Shaping a minibinder against a DUF551 protein

The starting design is a helical minibinder of 80 residues that rests on strands and loops of its target, a DUF551 domain-containing protein from Enterocloster.

Starting design: NVERFMRELLRLRARLKRAERDGDNAAVLETIDDLADFIRRVHRDIRESDSSAEEVYQKRIIALMAENLTKYAASRLRQQ

Target: MKKYLEKEKAIDTLARLYERIKREEHDQEAANGVWRAMEAIAALGDAWIPASERLPKKPKENPLYDNKPLEIYLVSVKNTDCVIRAFWNGASFTDGWDKLDVLAWMPLPEPYKEEKE

Predicted complex (target, then binder):
Amino acid sequence: MKKYLEKEKAIDTLARLYERIKREEHDQEAANGVWRAMEAIAALGDAWIPASERLPKKPKENPLYDNKPLEIYLVSVKNTDCVIRAFWNGASFTDGWDKLDVLAWMPLPEPYKEEKE
Amino acid sequence: NVERFMRELLRLRARLKRAERDGDNAAVLETIDDLADFIRRVHRDIRESDSSAEEVYQKRIIALMAENLTKYAASRLRQQ
């Protein structure tokens, strides 16, 4: 079994537990703890997510561009050796020119920040 | 200005497509260099101009569109 499959299964298991605790047990602190565990597991890997298995969540609205928020992901483009930064609109990835045929995607890391003196 | 940058980008894209159609690898490489300079000029403009938040957002999109063109062109050259 591939390592990516085990991580995704773990996150799915925690998501179901989160929903149960939140809705059925009404324990907000326990639900928050499970949510933090999901975030920690997601942060462990720079794992490609096959587009055939899962797509990113719909973007939040951008006040400057009503119902057109731009989220950027790393994508592996079909029939190329390219990994690019692509825009996600909630339905498809685009490079700003055309809609892309994407094999897999992953979140961008946060920018490195120097400590300011 | 956003509109000026977009016009320059479209011209560079057209030049790149012609060079690739003609199999002119020297022209492709020259166009990649000009795209890199274009990207630097867009980022310099973001830093130095008194652009609105919306204009900065649009300029970042333009720069990323240019970056994608260069990555595709470099990829196609490597696969030859």

Binder helix 3 makes most of the contacts, running from Y57, against target Y65 and L70, to R78, paired with target D81. On helix 1, M6, L9, L10 and R13 gather around target W97.

All structures here are computed, and each outcome comes from comparing predictions rather than measurements. Each candidate is judged against the parent sequence, the best design so far, and only an improvement is carried forward. Residues belong to the binder unless identified as the target's.

1. Are M65→F and L69→V together predicted to enhance affinity, reduce it or leave it alone? To reduce it. In the parent sequence, both helix 3 residues lie against target W97, and M65 also touches target G96. The candidate cannot be placed reliably on the target, so there are no new contacts to show which change is responsible.

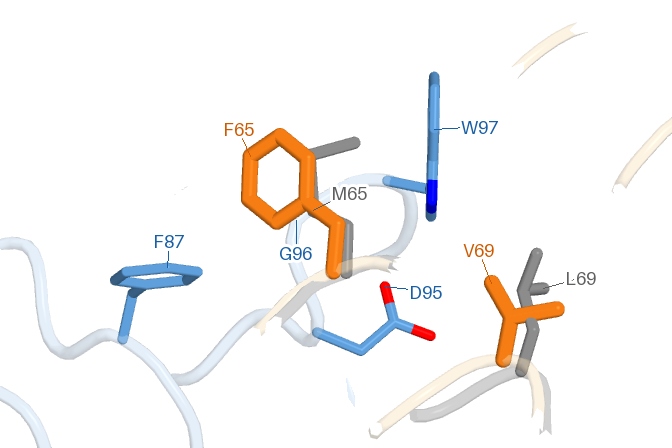
M65→F and L69→V near target G96 and W97, with old side chains in gray, new ones in orange and target residues in blue. These views use one predicted model apiece and draw its polar contacts as dashes; the text counts only contacts that most of the models share.

2. Is a candidate with E54→M and Y57→V expected to keep, gain or lose binding? It is likely to keep it. E54 only grazes target L64 and Y65, whereas M54 settles against target N67. V57 gives up the tyrosine's packing on target Y65 and L70 and just brushes target K68. The gain and loss may offset each other.

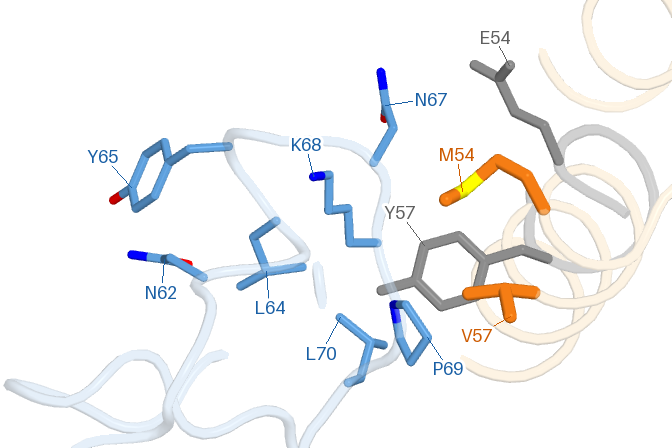
E54→M and Y57→V beside target L64, Y65, N67, K68 and L70.

3. Is predicted binding better after R13→I and L69→F, or not? No, it is far worse. R13 and L69 meet target W97 from different helices. A phenyl ring at 69 might crowd that tryptophan, but the candidate has no dependable placement to confirm this.

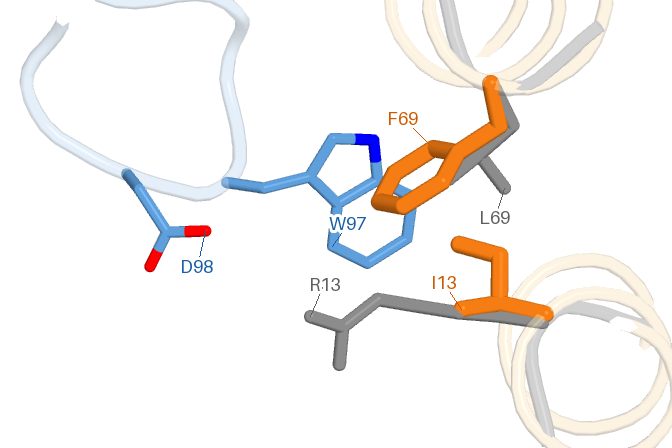
R13→I and L69→F, overlaid on the parent's pose, near target W97 and D98.

4. Do L9→V and E54→K push modelled affinity up or down? Up, by a wide margin. V9 still rests on target W97. K54 turns a marginal contact into packing on target L64 and a salt bridge with target D66, suggesting that a positive charge suits this loop. Elsewhere, R13 pairs with target D98 and Y57 gains contacts with target N62 and L64, while Y72 loses its hydrogen bond to target D95. Both changes enter the parent sequence.

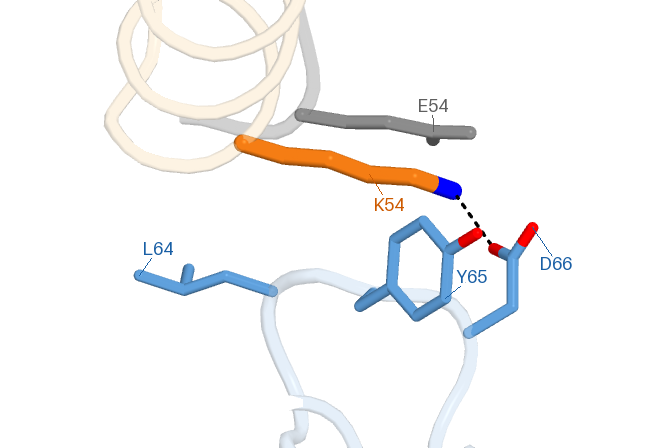
E54→K beside target L64, Y65 and D66.

5. Should K54→N with K71→M be classed as enhancing, reducing or neutral? It is predicted to reduce affinity sharply. The shorter, uncharged N54 loses hold of target L64 and D66. M71 lacks the amine that hydrogen-bonds to the backbone of target V83, and scarcely reaches target I84. The recently gained contacts of R13 and Y57 also disappear.

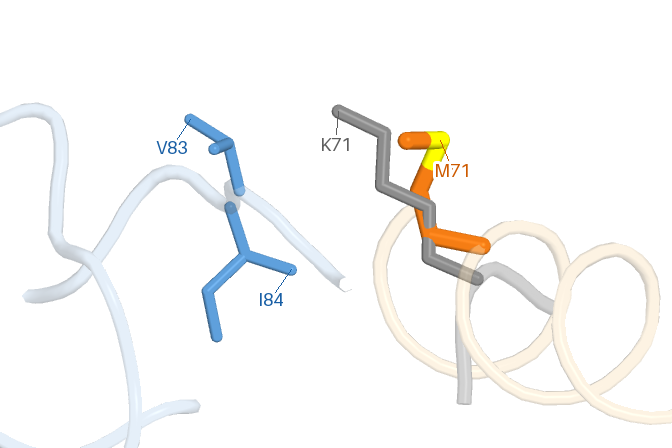
K71→M beside target V83 and I84.

6. With I61→L and L64→I, is the binder likely to keep, gain or lose binding? It is expected to gain. In the middle of helix 3, L61 keeps target Y65 and F87 and adds target L70. I64 stays on target R85 and F87 but leaves target I72. These side chains are isomers, so the benefit probably comes from shape. Both changes join the parent sequence.

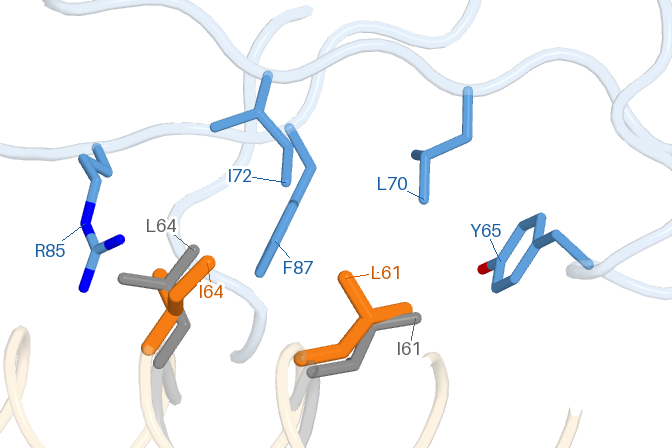
I61→L and L64→I among target Y65, L70, I72, R85 and F87.

7. Does binding improve after R13→Q and Y57→M? No, it is predicted to worsen. Q13 still lies on target W97 but has no charge to pair with target D98. M57 retains target L64 while losing the packing on target Y65 and L70 and the hydrogen bond to target N62. Either change could account for the decline.

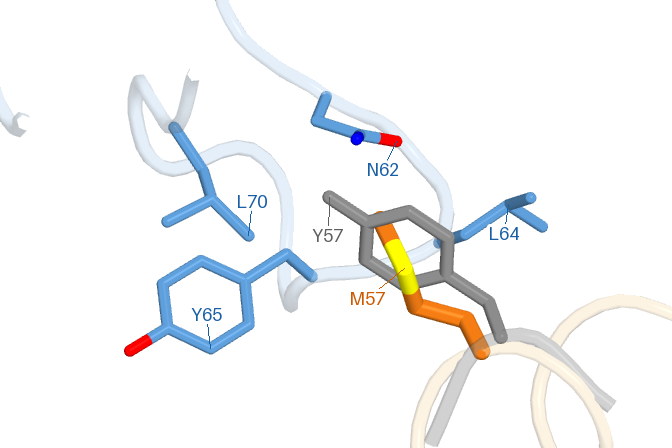
Y57→M beside target N62, L64, Y65 and L70.

8. Which way do Y57→F and L61→F move computed affinity? Neither way, it seems. F57 preserves the ring's packing on target L64, Y65 and L70, though without a hydroxyl it cannot bond to target N62. F61 keeps the leucine's partners and adds target G96. The lost hydrogen bond appears dispensable, at least in this pairing.

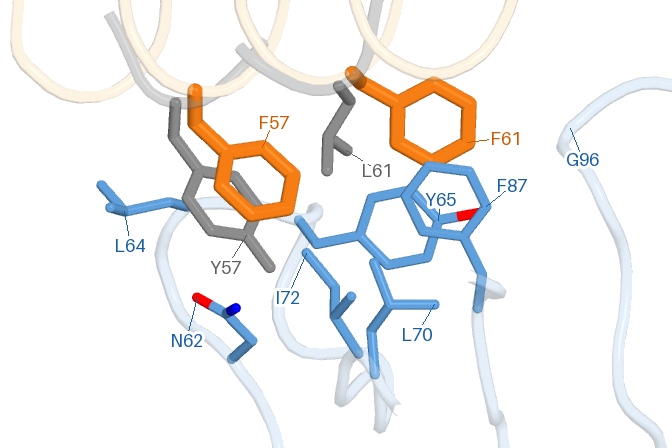
Y57→F and L61→F near target N62, Y65, L70, F87 and G96.

9. Do E67→R and R78→E enhance affinity, reduce it or make no difference? They greatly reduce predicted affinity. In the parent sequence, E67 forms a salt bridge with target R85, and R78 forms one with target D81. Reversing the charges breaks both and leaves like charges near each other, which probably explains the drop.

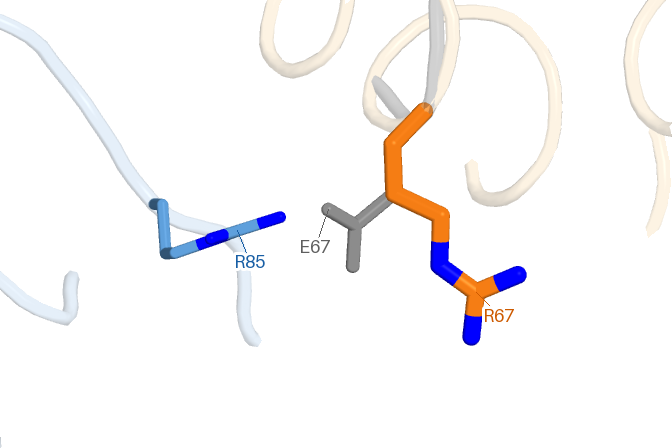
E67→R beside target R85.

10. Would a candidate carrying E67→W and L69→M keep, gain or lose binding? It is expected to lose a great deal. M69 still contacts target W97, but W67 replaces the salt bridge to target R85 with a glancing touch. The hydrogen bonds from M65 to target W97 and from K71 to target V83 also vanish. Losing the acid at 67 is a plausible cause, though it is not tested alone.

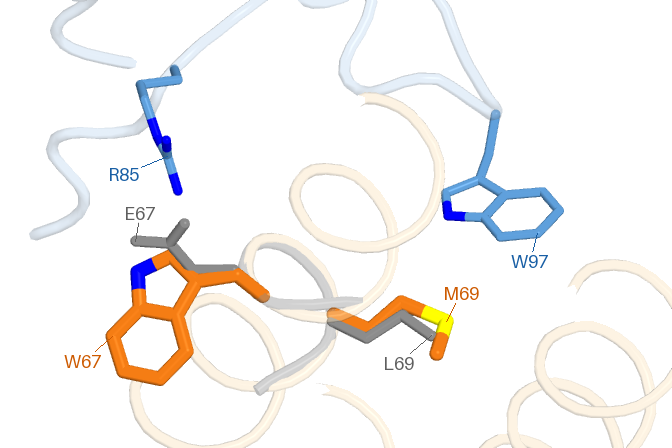
E67→W and L69→M near target R85 and W97.

11. Is binding any better with E67→D and K71→R? No, it is predicted to be about the same. The shorter D67 still forms the salt bridge with target R85, suggesting that charge matters more than length here. R71 stays against target I84 but drops the hydrogen bond to target V83.

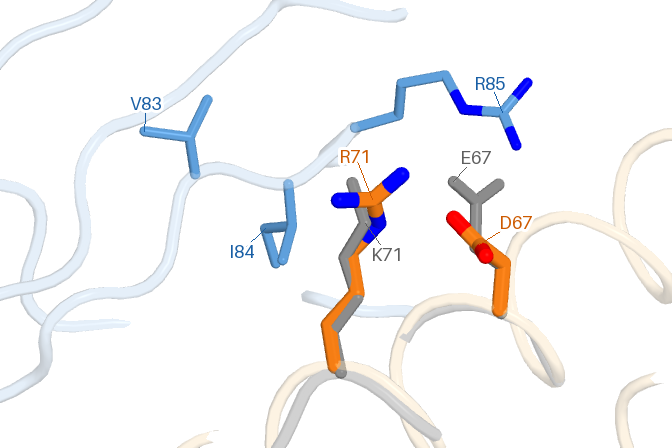
E67→D and K71→R along target V83, I84 and R85.

12. Do L10→F and M65→Q raise or lower predicted affinity? Apparently neither. F10 takes over the leucine's contact with target W97. Q65, unbranched and flexible like methionine, keeps the packing on target F87, G96 and W97 and the backbone hydrogen bond to that tryptophan. It adds a bond to the backbone of target G96, with no net benefit to the candidate.

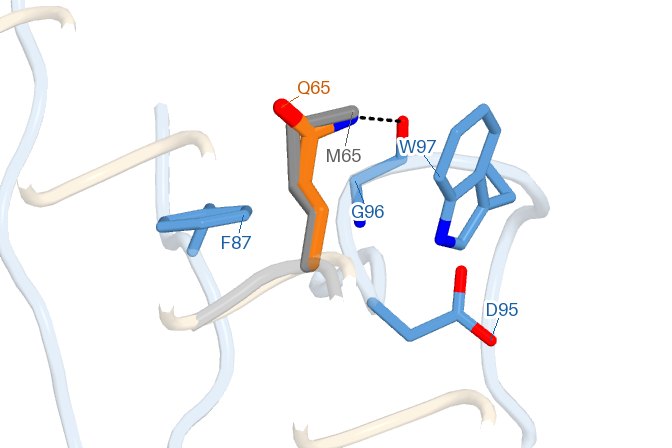
M65→Q among target F87, D95, G96 and W97.

13. Is the pair A53→H and N68→L enhancing, reducing or neutral for affinity? Strongly reducing, the prediction says. A53 only skims target L64, whereas N68 sits against target I84 and D95 and hydrogen-bonds to the backbone of target R85 and D95. Leucine's side chain cannot make those bonds, which makes it the likelier cause, although no trustworthy bound arrangement emerges.

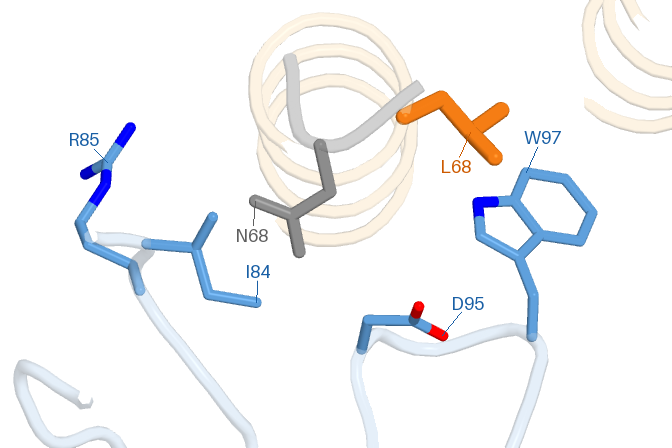
N68→L, overlaid on the parent's pose, near target I84, R85 and D95.

14. Should we expect L10→I and N68→D to preserve, strengthen or weaken binding? They are expected to weaken it severely. I10 nearly loses touch with target W97. D68 still meets target I84 but makes neither of the asparagine's backbone bonds. Aspartate is similar in shape, yet it lacks the amide's hydrogen bond donor and may be repelled by target D95.

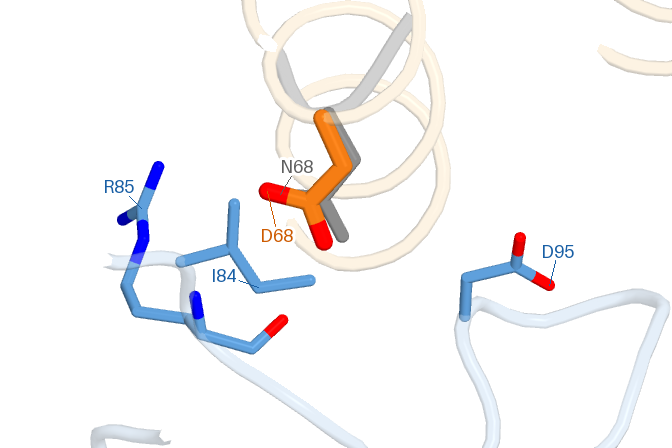
N68→D beside target I84, R85 and D95.

15. Is modelled binding better after Y57→W and I64→Q, or not? No, it is much worse. In the parent sequence, Y57 fits against target L64, Y65 and L70, and I64 covers target R85 and F87. Tryptophan may be too bulky, or glutamine too polar, but the candidate's position is too uncertain to tell.

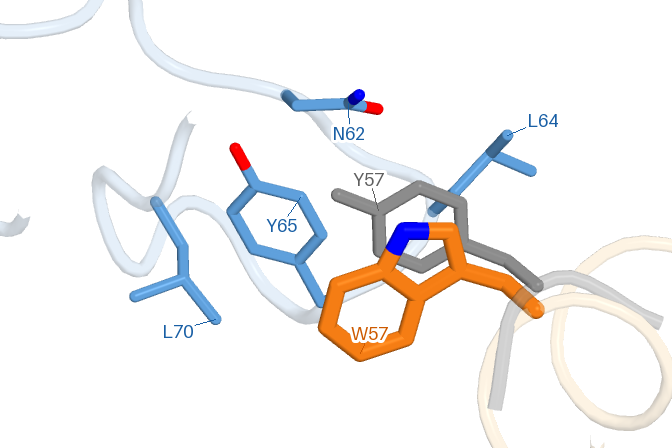
Y57→W near target N62, L64, Y65 and L70.

16. Do L69→A and Y72→F send predicted affinity up or down? Up. The small A69 hardly reaches target W97. Y72 rests on target C82 and D95, and F72 keeps both while adding target V77, T80, I84 and L100. Removing the hydroxyl may let the ring settle into this largely nonpolar patch, perhaps helped by the room at 69. Although M6 leaves target W97 and Y57 leaves target L70, both changes are kept.

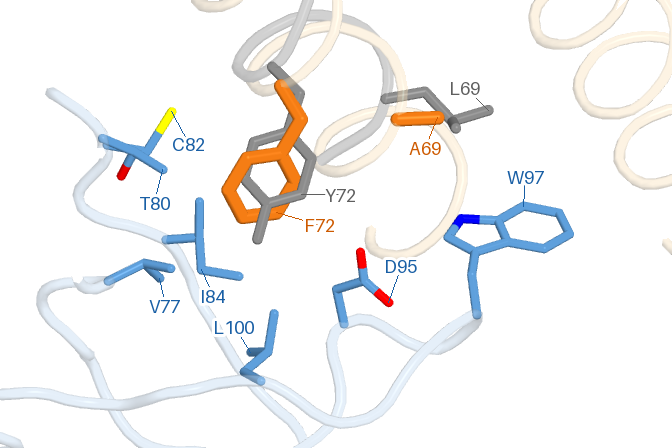
L69→A and Y72→F among target V77, T80, C82, I84, W97 and L100.

The best design overall carries L9→V, E54→K, I61→L, L64→I, L69→A and Y72→F. Its interface is modelled with confidence, and it is predicted to bind far better than the starting design.

Final design: NVERFMREVLRLRARLKRAERDGDNAAVLETIDDLADFIRRVHRDIRESDSSAKEVYQKRLIAIMAENATKFAASRLRQQ

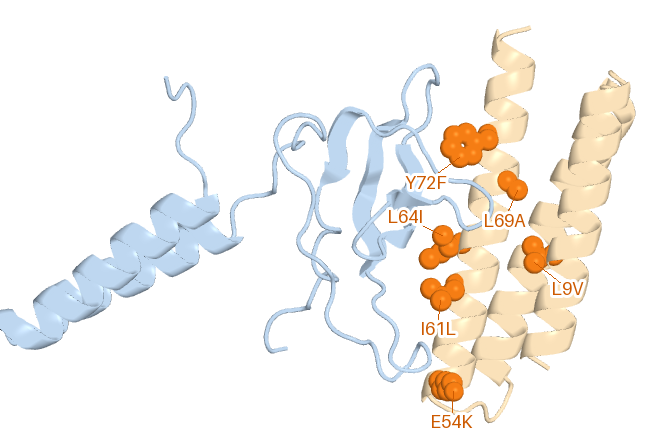
The whole final complex, with the target in pale blue, the binder in pale orange and side chains that differ from the start as orange spheres.

Against this target, the predictions favor nonpolar packing along helix 3: leucine at 61 and isoleucine at 64 over target F87, and phenylalanine at 72 among target V77, I84 and L100, paired with alanine at 69. Tyrosine or phenylalanine suits 57, and methionine or glutamine suits 65. On helix 1, V9, L10 and R13 cover target W97.

They also favor matched polar partners. N68 supplies an amide for the target's backbone, an acid at 67 meets target R85, and positive side chains at 13, 54 and 78 meet target D98, D66 and D81 respectively. Lysine or arginine serves at 71.

Because the changes come in pairs, these single-position preferences are inferences. With that caution, the predictions favor designs that avoid replacing N68, removing or reversing the paired charges, enlarging 69, or combining tryptophan at 57 with glutamine at 64.